# Reshaping a nanobody's interface with cystatin C

An aspartate stood out from a helix of the target, cystatin C from the fish Xyrichtys novacula, placing a negative charge beside a patch of leucine and valine side chains. The starting binder, a 122-residue nanobody, covered this site with its CDR2 loop.

Target sequence: MKIVLMLLTAVFSVGSERLVGGFTEISVDDAGALKALDIAVQEHNERSNNMYISGVREVRKVEVQVVEGILYKIHVIMGNTPCRKTSALKQCTVHGDSELTRPYECTFRVWQRPWLGETQVWEKCP

Starting nanobody: QVQLQESGGGLVQAGGSLRLSCAKSGRDFNILTMGWFRQAPGKEREFVAAIIIRLILANYADSVKGRFTILRDKGMNTAYLQMNSLEPEDTAVYYCAAAPGRIKSPSDVDFWGQGTQVTVSS

Every structure and outcome here was computed, and none was measured in a laboratory. Numbering is sequential along each chain and follows no antibody scheme. Residues belong to the binder unless identified as the target's.

## Trial 1: Leu32Phe and Pro100Leu

Leu32 in CDR1 rested against target Lys35, while Pro100 in CDR3 had no lasting contact. The pair of substitutions was instructive because it severely impaired predicted binding. No reliable pose emerged, and the starting design was kept. Added bulk may have crowded the interface, but neither substitution was tested alone.

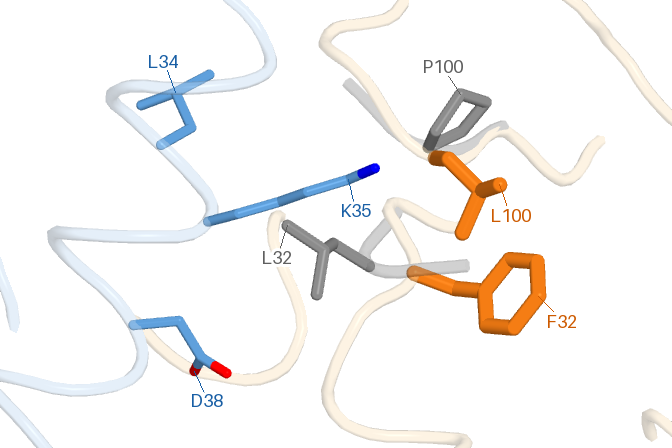
Leu32Phe and Pro100Leu are laid onto the earlier pose, with old side chains gray, new ones orange and target Leu34, Lys35 and Asp38 blue. Each close-up shows one of several predicted models, with close polar atoms joined by dashes; the text goes by what most predictions agree on, which may be fewer bonds.

## Trial 2: Leu57Asn

Leu57 in CDR2 lay against Val56 on a target strand. Leu57Asn was predicted to be highly unfavorable for binding and was dropped. The nanobody could not be placed with confidence, perhaps because a polar amide was a poor partner for the hydrophobic valine.

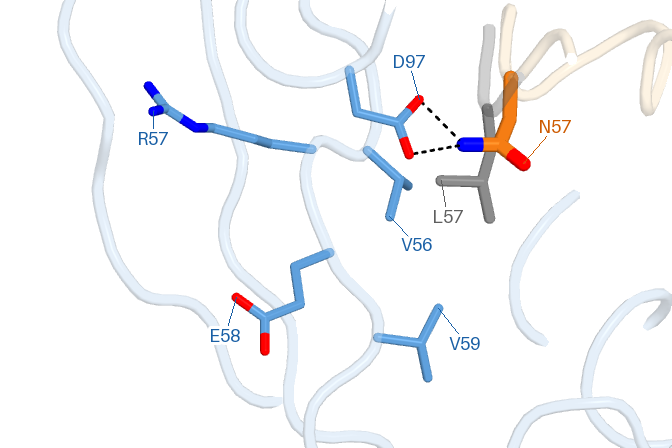
Leu57Asn is shown with target Val56, Arg57, Glu58 and Val59.

## Trial 3: Leu55Val and Arg102Gly

Leu55 in CDR2 nestled among target Leu37, Asp38, Val41 and Val56, with a backbone hydrogen bond to that last valine. Arg102 in CDR3 formed a salt bridge with target Asp29. Engineered into the starting design, the substitutions greatly loosened modelled binding and were discarded. The pose became uncertain, which could reflect the shorter hydrophobic side chain, the missing charge or both.

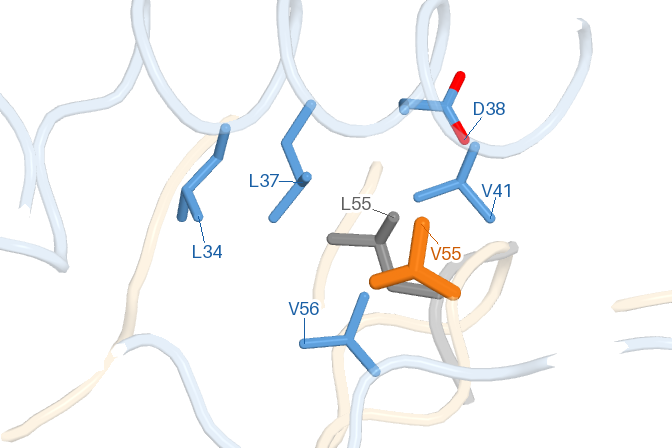
Leu55Val is shown with target Leu37, Asp38, Val41 and Val56.

## Trial 4: Leu55Lys

Lysine replaced the same leucine, between the target's helix and strand. Carrying Leu55Lys, the binder was expected to bind far worse than the starting design, which stayed in place. It found no convincing pose. Although target Asp38 was close, burying a charge among hydrophobic residues probably cost more than any attraction could repay.

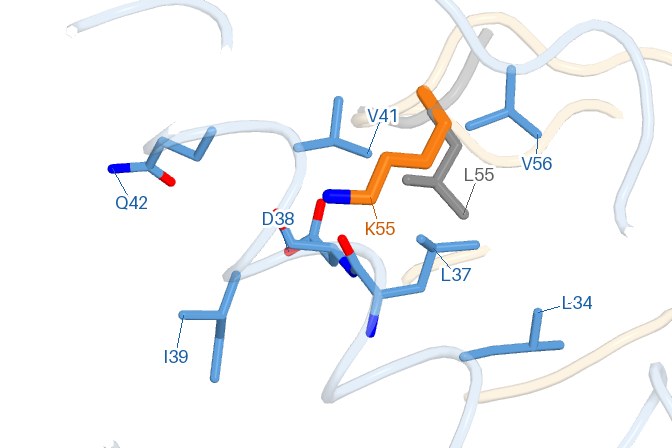
Leu55Lys is laid onto the earlier pose beside target Leu37, Asp38, Val41 and Val56.

## Trial 5: Leu55Ile

Leu55, in contact with target Leu37, Asp38, Val41 and Val56, was exchanged for its isomer. The effect was to strengthen predicted binding, and the variant became the best design so far.

Ile55 kept the same partners and the backbone hydrogen bond. In the framework, Ile70 gained a backbone bond to target Gly96 and Leu71 reached target His95, while Tyr80 left target Gln91. Branching closer to the backbone may have suited the hydrophobic patch and subtly reseated the nanobody.

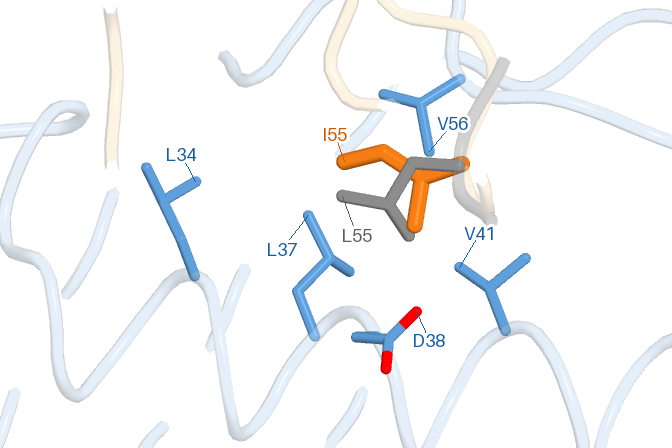
Leu55Ile is shown with target Leu37, Asp38, Val41 and Val56.

## Trial 6: Ile56Tyr

Ile56 in CDR2 now touched target Gly55 and Val94. Ile56Tyr was worth a look because it left computed binding about the same, and it was not adopted. The ring also reached target Ile53 and Thr81, but the framework lost backbone bonds to target Val94 and Gly96. Gains and losses may have cancelled.

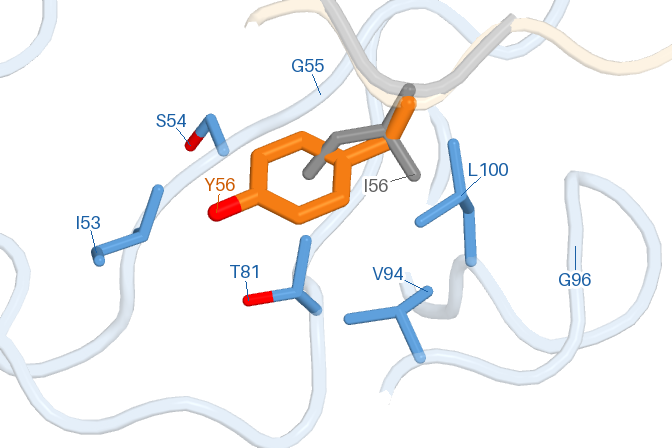
Ile56Tyr is shown with target Ile53, Gly55, Thr81 and Val94.

## Trial 7: Ala58Asp and Lys104Tyr

Ala58 in CDR2 sat against target Gly96, and Lys104 in CDR3 formed a salt bridge with target Asp29. Together the substitutions were favorable for predicted binding, and both were carried forward.

Asp58 hydrogen-bonded to target His95, while Tyr104 lay against target Asp29 and hydrogen-bonded to it. The pose shifted, adding contacts with target Lys90, Gln91 and Cys92 and losing the backbone bonds to target Val94 and Gly96. Either side chain, or the shift, could have supplied the gain.

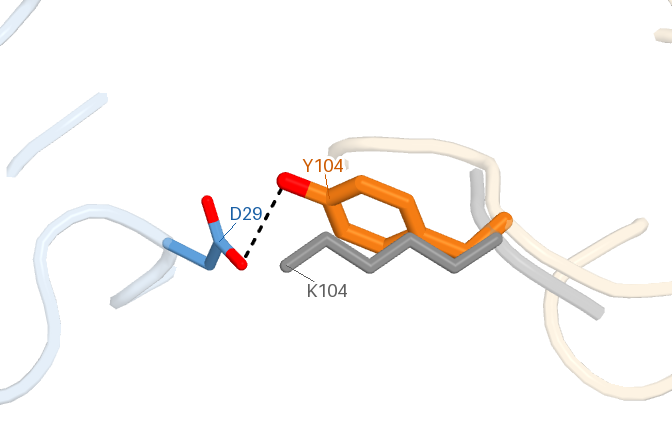
Lys104Tyr is shown with target Asp29.

## Trial 8: Leu32Gly and Leu57Asn

Leu32 only grazed target Lys35 and Asp38, and Leu57 still leaned on target Val56. Built into the best design so far, the pair sharply loosened predicted binding and was dropped. No dependable pose remained. Leu57Asn had done similar harm alone, so it may have sufficed here, leaving the glycine's effect unknown.

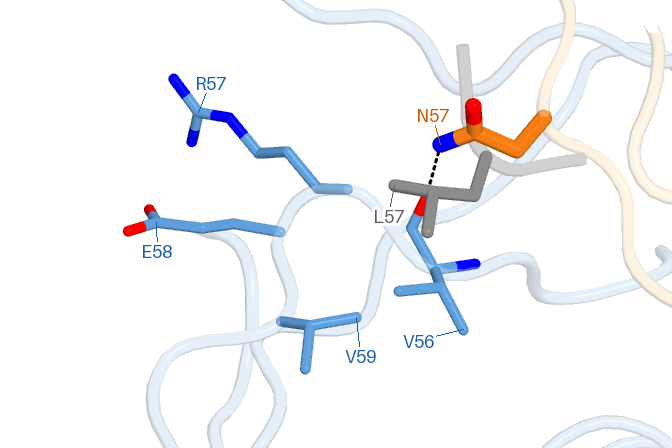
Leu57Asn is shown beside target Val56, Arg57, Glu58 and Val59.

## Trial 9: Ile55Val

Ile55 occupied the patch formed by target Leu37, Asp38, Val41 and Val56. With valine there, the binder was predicted to bind worse than the best design so far, so isoleucine stayed. Val55 retained those partners, although Asn30 in CDR1 lost its hydrogen bond to target Lys35. Being a carbon smaller, valine probably filled the space less completely.

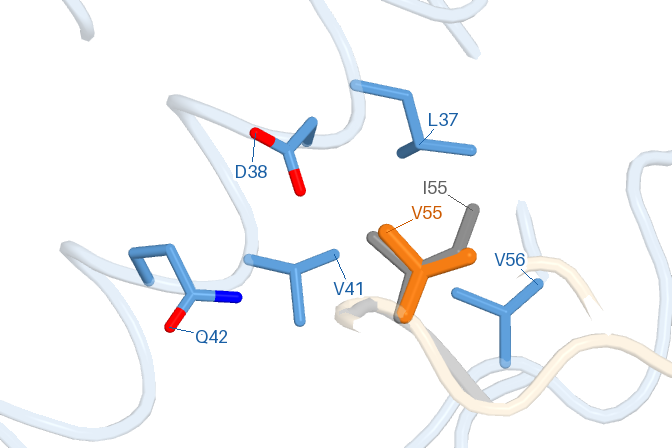
Ile55Val is shown with target Leu37, Asp38, Val41 and Val56.

## Trial 10: Tyr104Asn

Tyr104 offered target Asp29 both packing and a hydrogen bond. What Tyr104Asn did to modelled binding was weaken it, and tyrosine was retained. Asn104 scarcely reached the aspartate, and Arg102 lost contact with target Leu34. Asparagine can donate hydrogen bonds but was apparently too short to do so here.

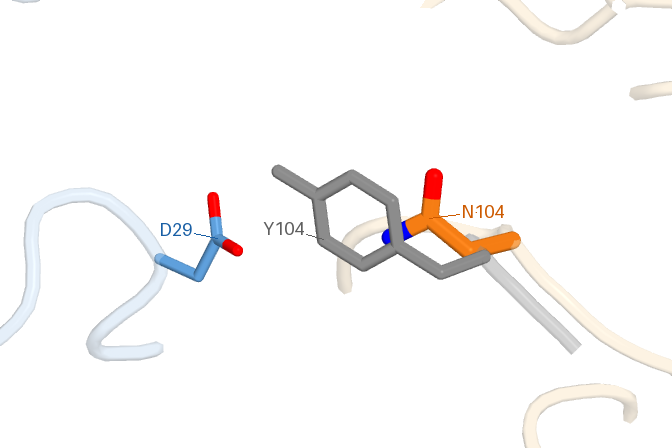
Tyr104Asn is shown with target Asp29.

## Trial 11: Arg54Lys

Arg54 in CDR2 formed a salt bridge with the target's helix aspartate, Asp38, and also engaged target Gln42. Arg54Lys deserved attention because it badly impaired predicted binding, and it was rejected. Lys54 still touched the aspartate but lost the salt bridge and the glutamine contact. Positive charge alone seemed insufficient without the reach and hydrogen-bonding geometry of arginine's guanidinium group.

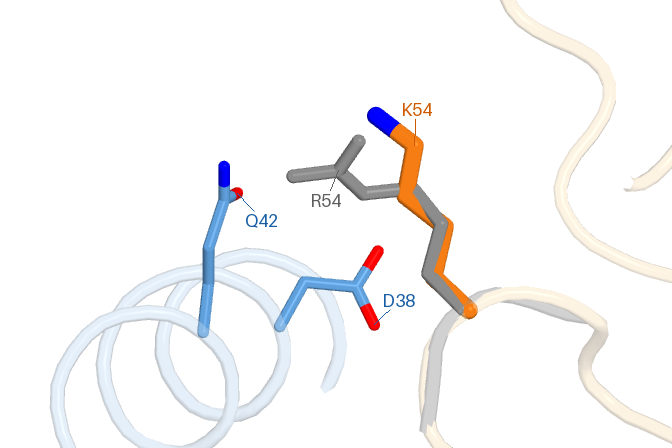
Arg54Lys is shown with target Asp38 and Gln42.

## Trial 12: Asp58Tyr and Arg102Lys

Asp58 hydrogen-bonded to target His95, while Arg102 paired with target Asp29 and touched target Leu34. The substitutions were strongly unfavorable for computed binding, and neither was kept. Without a trustworthy pose or separate tests, the bulky ring's effect could not be told from the lysine's.

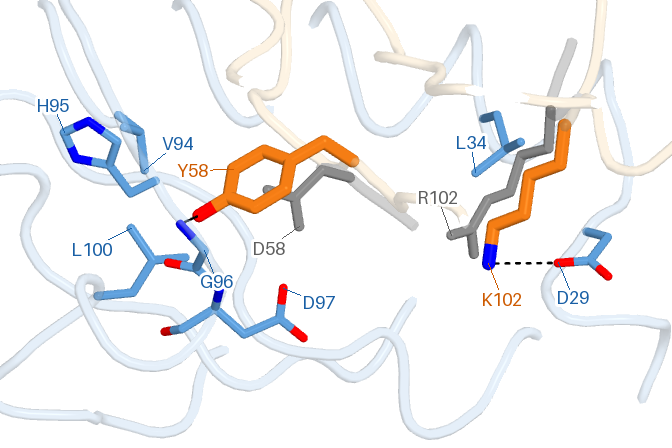
Asp58Tyr and Arg102Lys are shown with target Asp29, Leu34, His95 and Gly96.

## Trial 13: Arg102His

Arg102, the partner of target Asp29 and Leu34, was now changed alone. Introduced into the best design so far, Arg102His drastically loosened predicted binding and was set aside. The nanobody had no clear placement. Histidine is shorter and mostly uncharged at neutral pH, so it probably could not sustain the salt bridge.

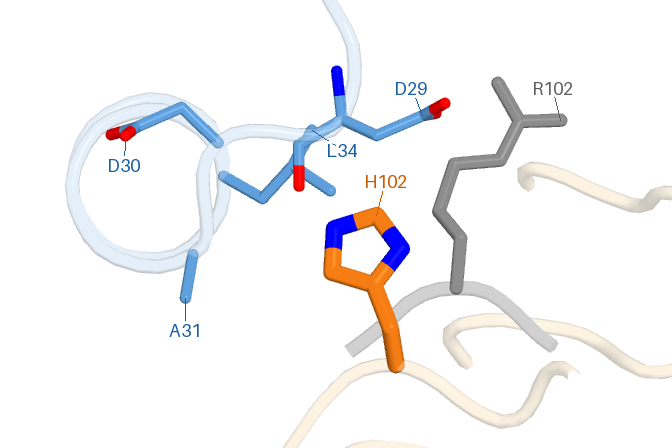
Arg102His is shown with target Asp29, Asp30, Ala31 and Leu34.

## Trial 14: Ile52Val

Ile52 in CDR2 rested on target Leu34. Carrying Ile52Val, the binder was expected to bind better than the best design so far, and took its place. Val52 kept that contact, while Leu32 moved onto the same target leucine and Arg102 left it. The smaller side chain may have let its neighbors settle more comfortably against the helix.

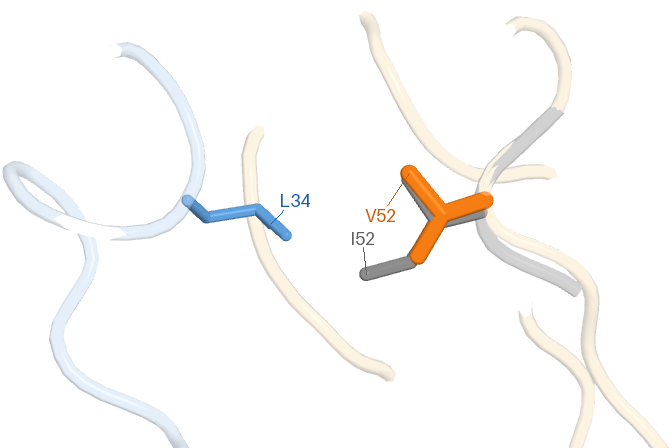
Ile52Val is shown with target Leu34.

## Trial 15: Pro100Gly

Pro100 just brushed target Leu34. What Pro100Gly did to predicted binding was leave it essentially as it was, so proline stayed. Gly100 made the same faint contact, and new contacts elsewhere, with target Gln91 and Val94, brought no clear benefit. The proline ring appeared dispensable.

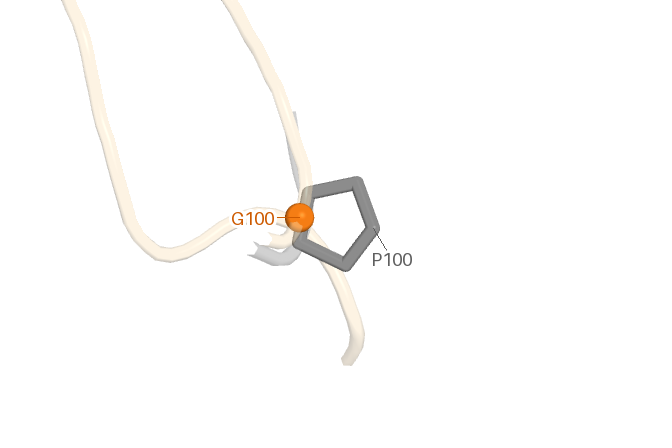
Pro100Gly is shown with no target residue near enough to draw.

## Trial 16: Leu57Ile and Tyr104His

Leu57 lay against target Val56, and Tyr104 against target Asp29. This pair was informative because it greatly impaired modelled binding, and it was discarded. Ile57 additionally touched target Arg57 and Glu58, while His104 kept the hydrogen bond to the aspartate but lost the packing. That loss or an awkward isoleucine fit could have been responsible, but the contacts did not settle which.

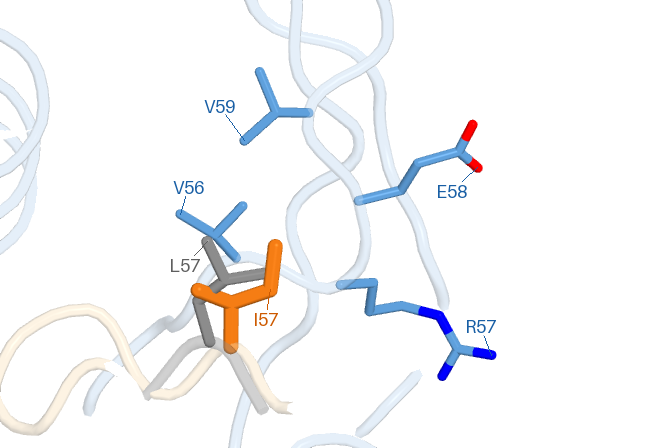
Leu57Ile is shown with target Val56, Arg57, Glu58 and Val59.

## The combined design: Ile52Val, Leu55Ile, Ala58Asp and Lys104Tyr

The best design overall came from trial 14. Its predicted binding was far better than the starting nanobody's, although its interface was modelled with only moderate confidence.

Final nanobody: QVQLQESGGGLVQAGGSLRLSCAKSGRDFNILTMGWFRQAPGKEREFVAAIVIRIILDNYADSVKGRFTILRDKGMNTAYLQMNSLEPEDTAVYYCAAAPGRIYSPSDVDFWGQGTQVTVSS

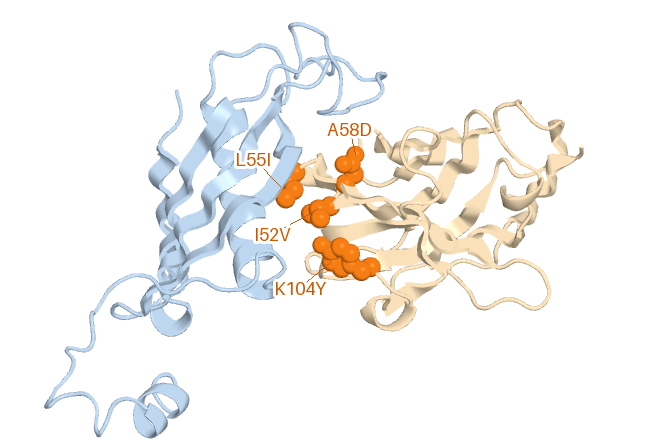
The whole final complex is shown with the target pale blue, the binder pale orange and the substituted side chains as orange spheres.

## What this target wants from a binder

The predictions favored a closely fitted hydrophobic center in CDR2. Isoleucine suited position 55, between the target's helix and strand, with valine at 52 against target Leu34 and leucine at 57 against target Val56.

Around that center, they favored Arg54 for target Asp38, and Arg102 and Tyr104 for target Asp29. Asp58 supplied a hydrogen bond to target His95, though its own contribution was never isolated, and framework Leu71 and Lys74 met the nearby target loop. Tyrosine at 56 and glycine at 100 were tolerated without gain.

The predictions argued against lysine or valine at 55, asparagine at 57 or 104, and histidine at 102. Even lysine at 54 fared poorly, suggesting that this target needs side chains with suitable reach and shape as well as suitable charge.